# Side-chain replacements in a minibinder against an HTH LytTR-type domain-containing protein

## Target surface and starting design

The binder covered a largely nonpolar surface, edged with basic residues, where strands and a connecting loop lay beside a helix. This surface belonged to an HTH LytTR-type domain-containing protein from Lachnospiraceae.

Target sequence: MRVRIQHVEEKKQEEALLRLTGEDVCSAGLKEYIETDSWRMVSLSCRKGGEIHRVKSSEIFYVESVQEVQLIHAEGDVLETRERLYVLEKMLPSSFLRISRSVILNLDRVKRYRPLINGLMEVKLENGELVYISRKYLREVRDRILDNRNEGGISDDKDKHQE

Starting binder sequence: GPELPARDVWILWEFYVRFNRPYNEFLRARARGEPSVERLRRVLRKMRRTRRRAQRFAARKGYRDHSQFQEAFRSMERSIREVLAVLRRLEQ

Backbone model:
Amino acid sequence: MRVRIQHVEEKKQEEALLRLTGEDVCSAGLKEYIETDSWRMVSLSCRKGGEIHRVKSSEIFYVESVQEVQLIHAEGDVLETRERLYVLEKMLPSSFLRISRSVILNLDRVKRYRPLINGLMEVKLENGELVYISRKYLREVRDRILDNRNEGGISDDKDKHQE
Amino acid sequence: GPELPARDVWILWEFYVRFNRPYNEFLRARARGEPSVERLRRVLRKMRRTRRRAQRFAARKGYRDHSQFQEAFRSMERSIREVLAVLRRLEQ
């Protein structure tokens, strides 16, 4: 099977076309592998105490930039990387989303959300830690969770509302 | 109470945002001086509409008695009463 890669400028333009002679359990598996971004599962080379460790993206709860060091908050450990947050955003699977200037959150490791009266969002992670989504990032996270659909959202009938 | 689906938590967040926008307008106007009767009526109308929409959503989903929704309704009601008190004083 030949594979072609074509560059697009934005992640939302990414797509895959599978040209197959038929469908079976194998092609269904490949389709799901692509749809779930499983092909983007990465291992990061991180530092702890001067030693190099490899960390799978599935083990990461969130990444935090402190000064010029990026802390990888993972299962049972906190490690360091020199990779800048904007680079990590491009490297990590689509479940990872920037939630503030200094934090990238793994949405797959969220246990629950709790809206605060002041309009912020508290996030409880599966390891019991709490992180908070900054005001500028709330809409992007909402859109990711709601998948841009109107079925359960606030109805704002703008066509009739303006009259 | 039981955990809400993430989708419904984010919808509740949207109700907070929509309600807080006119309420914050009221607070800013009071900090600068007395808000006009017209402004208070507009603010109150927007706040009440959002509360009604949140109540309808909670009823539709069976969340009327859920602690997070009850907390939201109590908070909205307190803010509405605050705006009403100022409005009634100015209309005397």

The 92-residue binder had three helices and met the target mainly through helix 1. All structures and outcomes came from computation, and none was measured in the laboratory. Each variant was built from and compared with the reference, the best design up to that point, and its replacements were carried forward only if it became the new reference.

## Aspartate in place of Asn24 and tyrosine in place of Ser75

Asn24 in helix 1 had no lasting target contact, and Ser75 in helix 3 grazed target Ile117. The variant was predicted to bind better and became the reference. Tyr75 packed against Ile117, while Asp24 remained free. Covering this nonpolar loop residue with a ring probably helped, although the replacements were not tested separately.

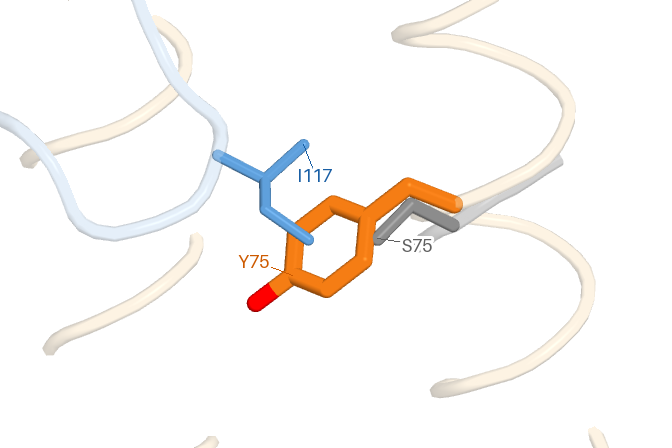
Tyrosine in place of Ser75 beside target Ile117, with the old side chain gray, the new one orange and the target blue. Here and below, any dashes link polar atoms that lie close in one sampled model; the text goes by what most predictions agree on, which may be fewer bonds.

## Proline in place of Arg53 and lysine in place of Glu71

Arg53 in helix 2 brushed target Ile154, and Glu71 in helix 3 lightly touched target Arg114 and Ile117. The pair was predicted to destabilize the complex greatly. Neither new residue held a contact, and the binder shifted, gaining some packing on the target loop while helix 1 lost contacts with target Tyr113, Ile133 and Leu146. Proline may have distorted helix 2, and lysine may have been repelled by Arg114.

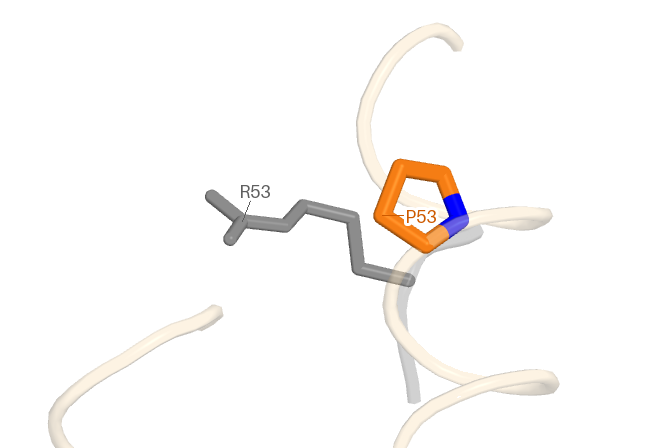
Proline in place of Arg53, with the old binder superimposed on the new pose.

## Isoleucine in place of Val9 and aspartate in place of Glu14

In helix 1, Val9 lay against target Tyr113, Pro115 and Met121, while Glu14 formed a salt bridge with target Arg142 and touched target Ile154. Predicted binding was essentially unchanged. Ile9 lost Met121, and Asp14 kept the bridge while resting on Arg142 instead of Ile154. Both replacements preserved the original chemistry, so their effects may have been small or offsetting.

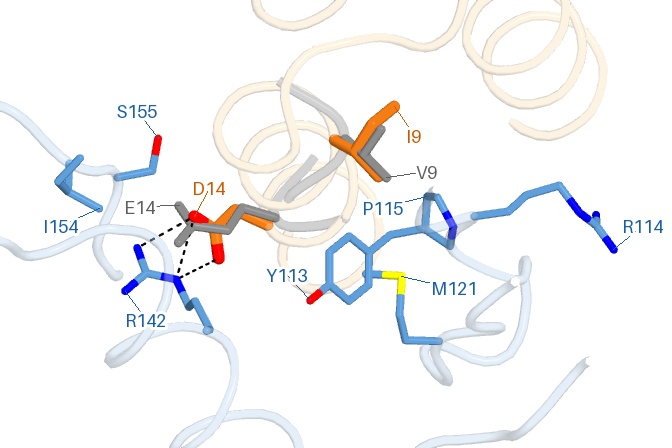
Isoleucine in place of Val9 and aspartate in place of Glu14, with target Tyr113, Pro115, Met121 and Arg142.

## Leucine in place of Ile11 and aspartate in place of Glu14

Ile11 in helix 1 skimmed target Ile154, and Glu14 paired with target Arg142. This combination was expected to enhance affinity and became the reference. Leu11 just reached target Leu146, and Asp14 again packed against and paired with Arg142. Since aspartate had brought no gain alongside Ile9, either leucine contributed here or isoleucine had masked a benefit.

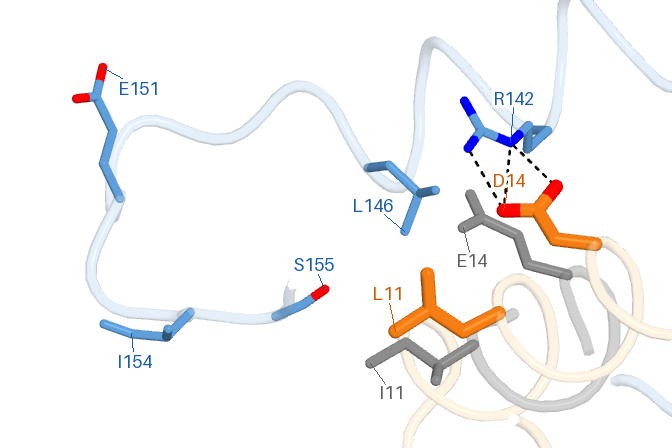
Leucine in place of Ile11 and aspartate in place of Glu14, with target Arg142, Leu146 and Ile154.

## Glutamate in place of Asp14 and aspartate in place of Val17

Asp14 bridged to target Arg142, whereas Val17, a turn further along helix 1, had no persistent partner. The variant was predicted to bind far more weakly. Glu14 retained the bridge, but the binder moved and its Gln68 left target Arg114. Glutamate had been accommodated earlier, so a new charge at the formerly nonpolar position 17 was the likelier cause.

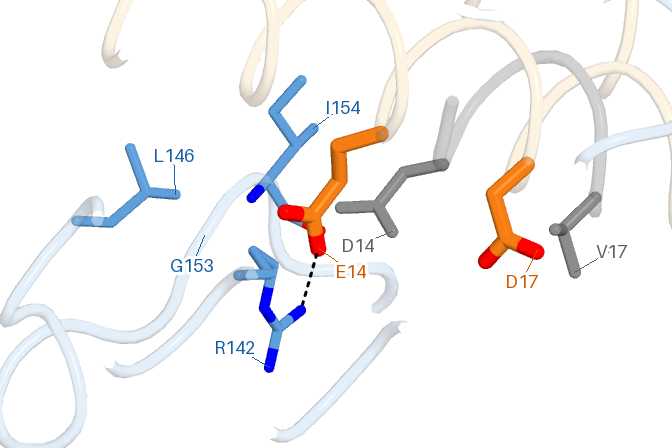
Glutamate in place of Asp14 and aspartate in place of Val17, with target Arg142, Gly153 and Ile154.

## Tryptophan in place of Leu12 and lysine in place of Asp14

Leu12 in helix 1 rested on target Pro115, and Asp14 paired with target Arg142. These replacements were predicted to diminish binding. Trp12 found no partner beyond Pro115, and Lys14 lay against Arg142 without a salt bridge. Adjacent positive charges plausibly hurt, though the bulk of tryptophan could also have contributed.

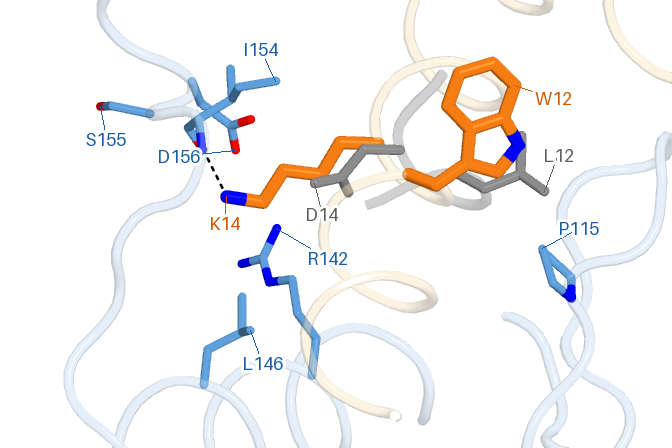
Tryptophan in place of Leu12 and lysine in place of Asp14, with target Pro115 and Arg142.

## Alanine in place of Val9 and leucine in place of Tyr16

Val9 contacted target Tyr113, Pro115 and Met121, and Tyr16, also in helix 1, covered target Pro115 and Ile117. The variant was predicted to bind more tightly and became the reference. Ala9 touched only Tyr113, while Leu16 kept both partners. The contacts alone did not explain the gain, but smaller side chains may have let the helix settle more comfortably against the strand.

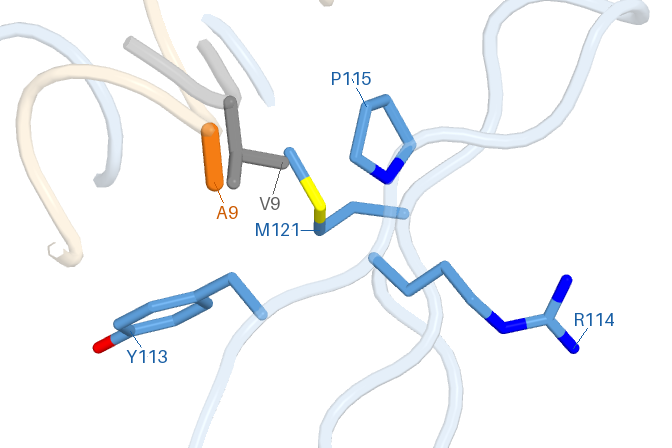
Alanine in place of Val9, with target Tyr113, Pro115 and Met121.

## Phenylalanine in place of Leu11 and glycine in place of Leu16

Leu11 grazed target Leu146, and Leu16 lay across target Pro115 and Ile117. The change was expected to reduce affinity. Phe11 engaged Leu146 more fully, but Gly16 held neither partner. Glycine probably cost both nonpolar packing and helix stability.

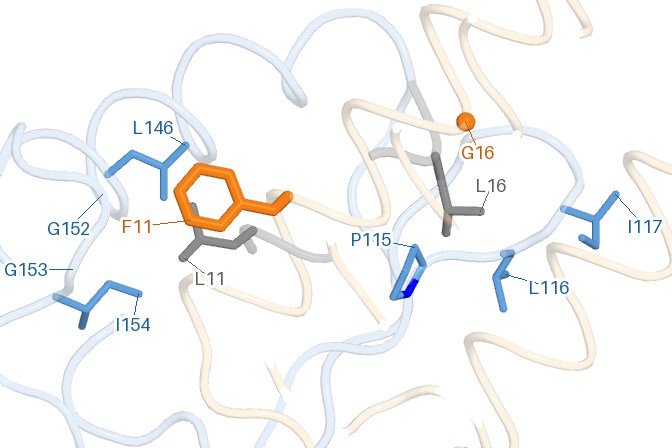
Phenylalanine in place of Leu11 and glycine in place of Leu16, with target Pro115, Ile117 and Leu146.

## Lysine in place of Arg7 and glycine in place of Asp14

Arg7 in helix 1 leaned on target Leu146, and Asp14 paired with target Arg142. The variant was predicted to bind about as well as the reference. Lys7 kept the Leu146 contact, whereas Gly14 made none. The salt bridge therefore appeared dispensable, unless lysine compensated for its loss.

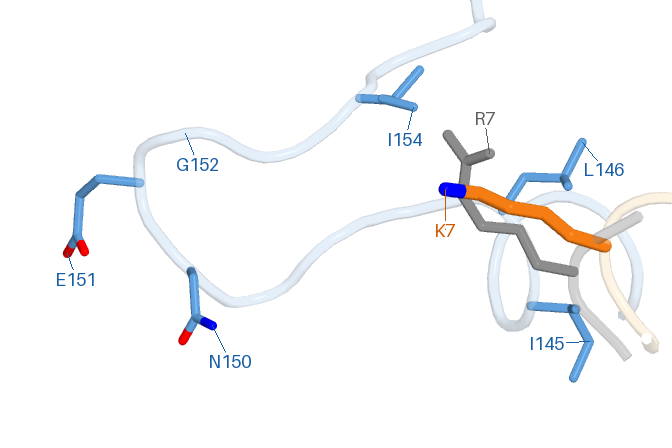
Lysine in place of Arg7, with target Ile145 and Leu146.

## Leucine in place of Ala9 and phenylalanine in place of Leu12

Ala9 sat against target Tyr113, and Leu12 against target Pro115. The variant was predicted to bind much worse. Leu9 additionally reached target Pro115 and Met121, and Phe12 stayed on Pro115, but the binder shifted and its Glu3 and Ala6 lost their strand contacts. The extra bulk probably pushed the start of helix 1 away.

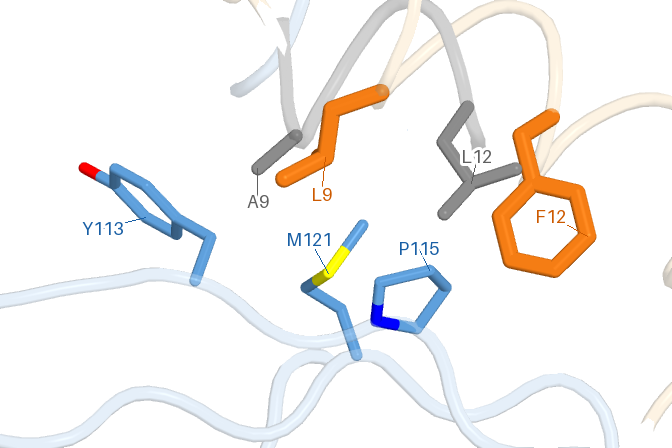
Leucine in place of Ala9 and phenylalanine in place of Leu12, with target Tyr113, Pro115 and Met121.

## Glutamine in place of Phe15 and glutamate in place of Arg45

Neither Phe15 in helix 1 nor Arg45 in helix 2 consistently touched the target. Expected affinity stayed about the same. The new residues were equally uninvolved, which probably explained why even a charge reversal was tolerated.

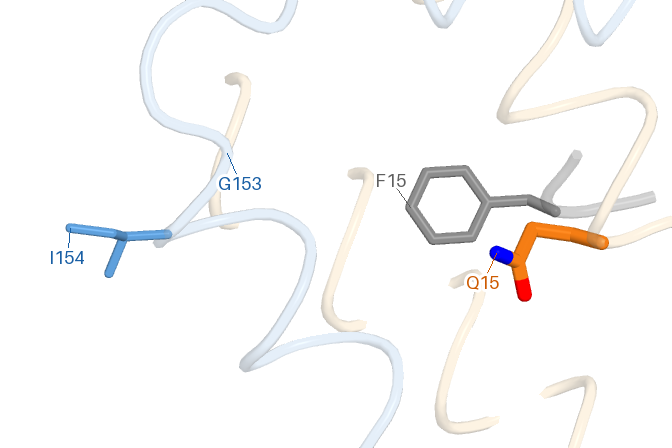
Glutamine in place of Phe15, with target Gly153 and Ile154.

## Serine in place of Ala6 and threonine in place of Arg7

Early in helix 1, Ala6 touched target Tyr113 and Arg7 touched target Leu146. Little change in binding was predicted. Both contacts survived and Thr7 added target Arg149, while binder Glu3 lost target Lys111. Serine was presumably small enough to fit where alanine had.

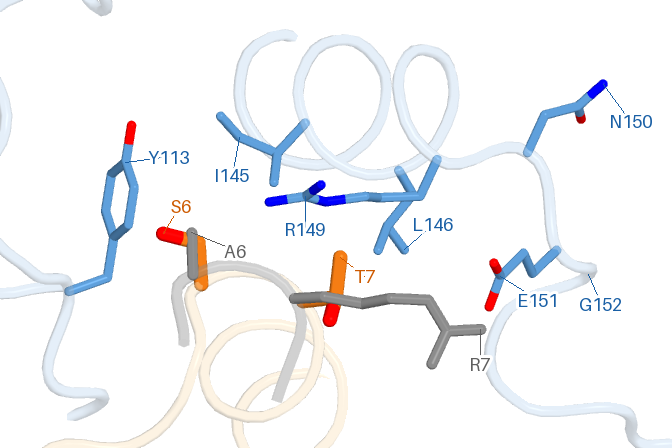
Serine in place of Ala6 and threonine in place of Arg7, with target Tyr113, Leu146 and Arg149.

## Methionine in place of Arg7 and phenylalanine in place of Leu11

Arg7 rested on target Leu146, which Leu11 only brushed. The complex was predicted to be about equally stable. Both new residues packed against Leu146, and Met7 also reached target Arg149, so extra contact at this edge seemed to offer little. The tolerance of Phe11 here pointed to glycine as the problem when Phe11 and Gly16 were combined.

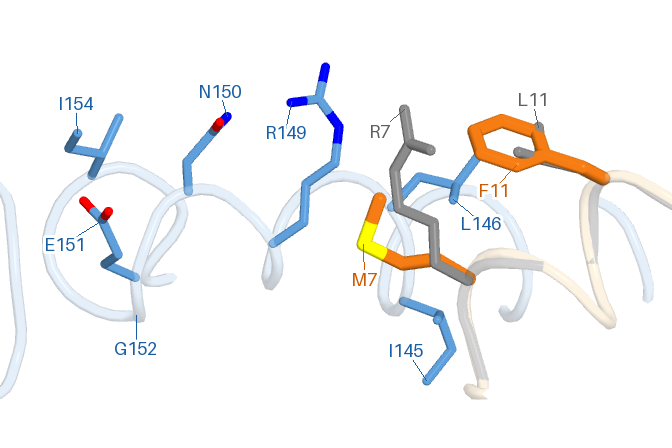
Methionine in place of Arg7 and phenylalanine in place of Leu11, with target Leu146 and Arg149.

## Lysine in place of Trp13 and tryptophan in place of Glu71

Trp13 in helix 1 lay among target Pro115, Met121, Leu138 and Arg142 and hydrogen-bonded to the backbone of target Gly119. Glu71 skimmed target Arg114. The pair was predicted to diminish binding sharply. Lys13 lost the hydrogen bond and the Arg142 contact, and binder Leu16 left target Ile117, although Trp71 met target Leu116 and Ile117. Exchanging an indole for a charge in mostly nonpolar surroundings probably dominated.

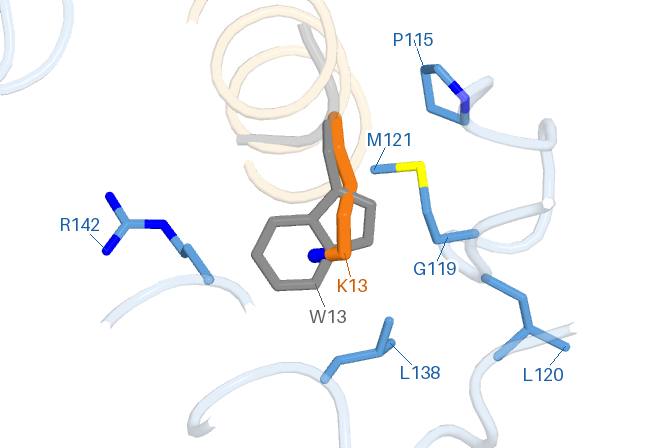
Lysine in place of Trp13, with target Pro115, Gly119, Met121, Leu138 and Arg142.

## Phenylalanine in place of Trp10 and glutamate in place of Asp14

Trp10 in helix 1 spanned target Tyr113, Met121 and Ile133 on the strands and Leu138, Val141, Arg142, Ile145 and Leu146 on the target helix. Asp14 paired with Arg142. The variant was predicted to bind more weakly. Phe10 fell short of Ile133 and Leu146, Glu14 kept the bridge, and binder Leu16 lost target Ile117. The smaller ring likely underfilled the pocket, though a cost from glutamate was not excluded.

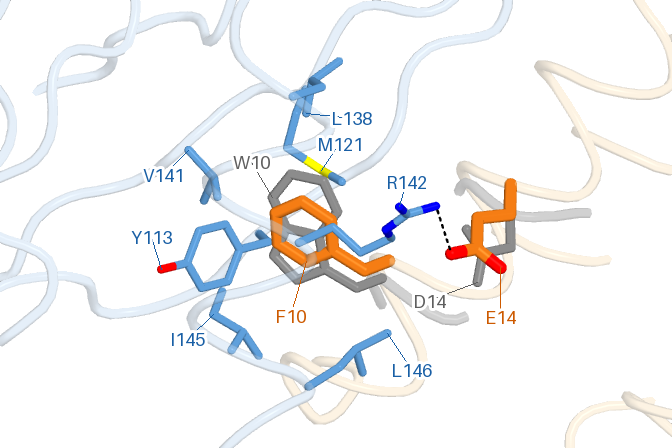
Phenylalanine in place of Trp10 and glutamate in place of Asp14, with target Tyr113, Met121, Arg142 and Leu146.

## Tyrosine in place of Glu3 and methionine in place of Leu12

Glu3, in the loop before helix 1, lay along target Lys111 and Arg112, and Leu12 touched target Pro115. No appreciable change in affinity was expected. Tyr3 and Met12 kept the same partners, suggesting that position 3 did not need a charge and that a flexible nonpolar chain sufficed at position 12.

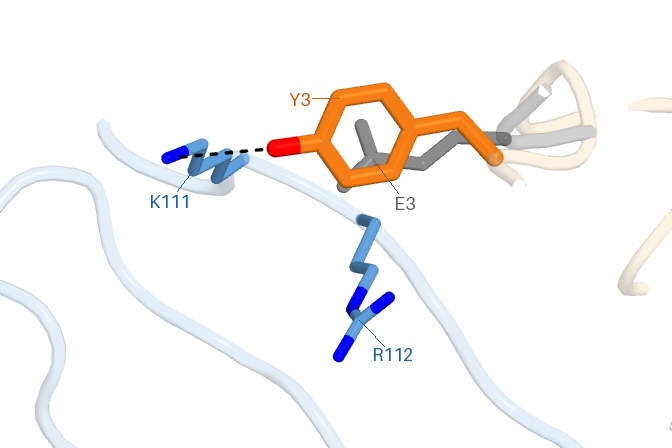
Tyrosine in place of Glu3, with target Lys111 and Arg112.

## Glutamine in place of Arg49 and threonine in place of Arg53

Both helix 2 arginines lacked stable target contacts in the reference. The variant was predicted to bind comparably. Gln49 and Thr53 also made none, and binder Glu3 lost target Lys111. This part of helix 2 apparently contributed little directly.

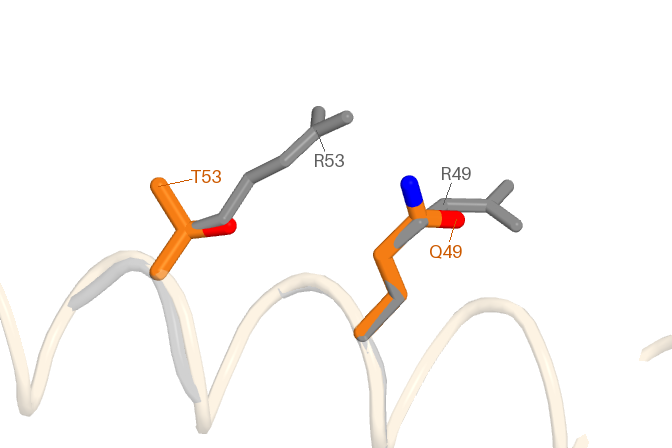
Glutamine in place of Arg49 and threonine in place of Arg53, with the old binder superimposed on the new pose.

## Valine in place of both Ala6 and Ala9

Both alanines faced target Tyr113. The replacements were predicted to destabilize the complex. Both valines kept that contact and Val9 added target Pro115 and Met121, while binder Glu3 lost target Lys111. Branched side chains may have crowded this close approach or weakened the helix, and neither position could be singled out.

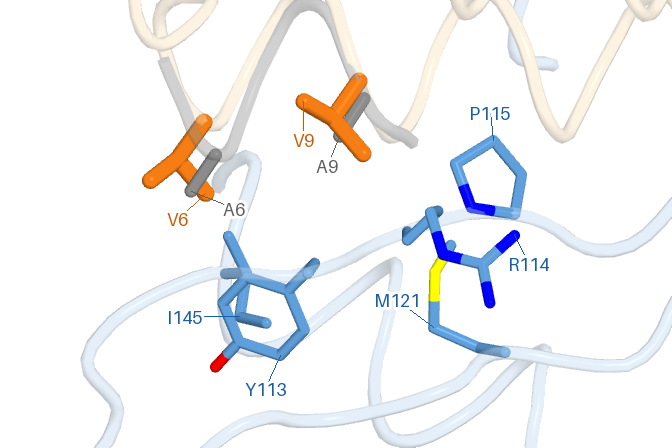
Valine in place of Ala6 and Ala9, with target Tyr113, Pro115 and Met121.

## Final design

The best design was the reference established with alanine in place of Val9 and leucine in place of Tyr16, which also carried Leu11, Asp14, Asp24 and Tyr75. It was predicted to bind far better than the starting design, and its interface was modelled with confidence.

Final binder sequence: GPELPARDAWLLWDFLVRFNRPYDEFLRARARGEPSVERLRRVLRKMRRTRRRAQRFAARKGYRDHSQFQEAFRYMERSIREVLAVLRRLEQ

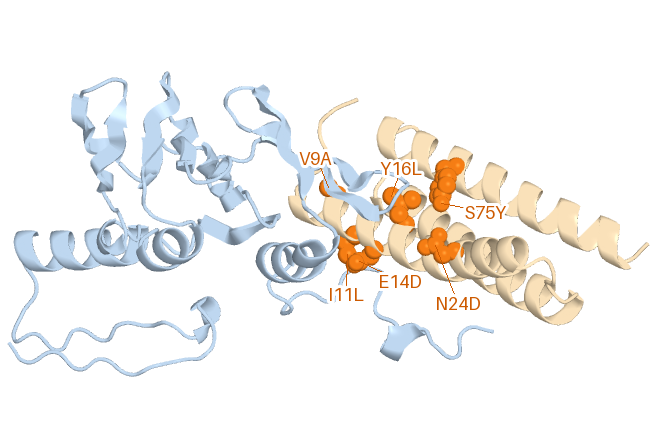
The final complex, with the target pale blue, the binder pale orange and side chains that differ from the start as orange spheres.

## What the predictions favored

The predictions favored an interface built around binder Trp10, which filled the pocket between the target's strands and helix, and Trp13, which combined nonpolar packing with a backbone hydrogen bond. Around them, the better designs had small residues at positions 6 and 9 against target Tyr113, a medium nonpolar chain at position 12 on target Pro115, and Leu16 and Tyr75 over target Ile117. Aspartate at position 14 suited target Arg142, although glycine was tolerated. Binder positions 3, 7, 11, 15, 45 and 49 accepted other side chains.

Features to avoid were added bulk at positions 6, 9 and 12, loss of either tryptophan, positive charge at 14, glycine at 16, negative charge at 17 and proline within helix 2. Because replacements were always made in pairs, these assignments to single positions remained inferences.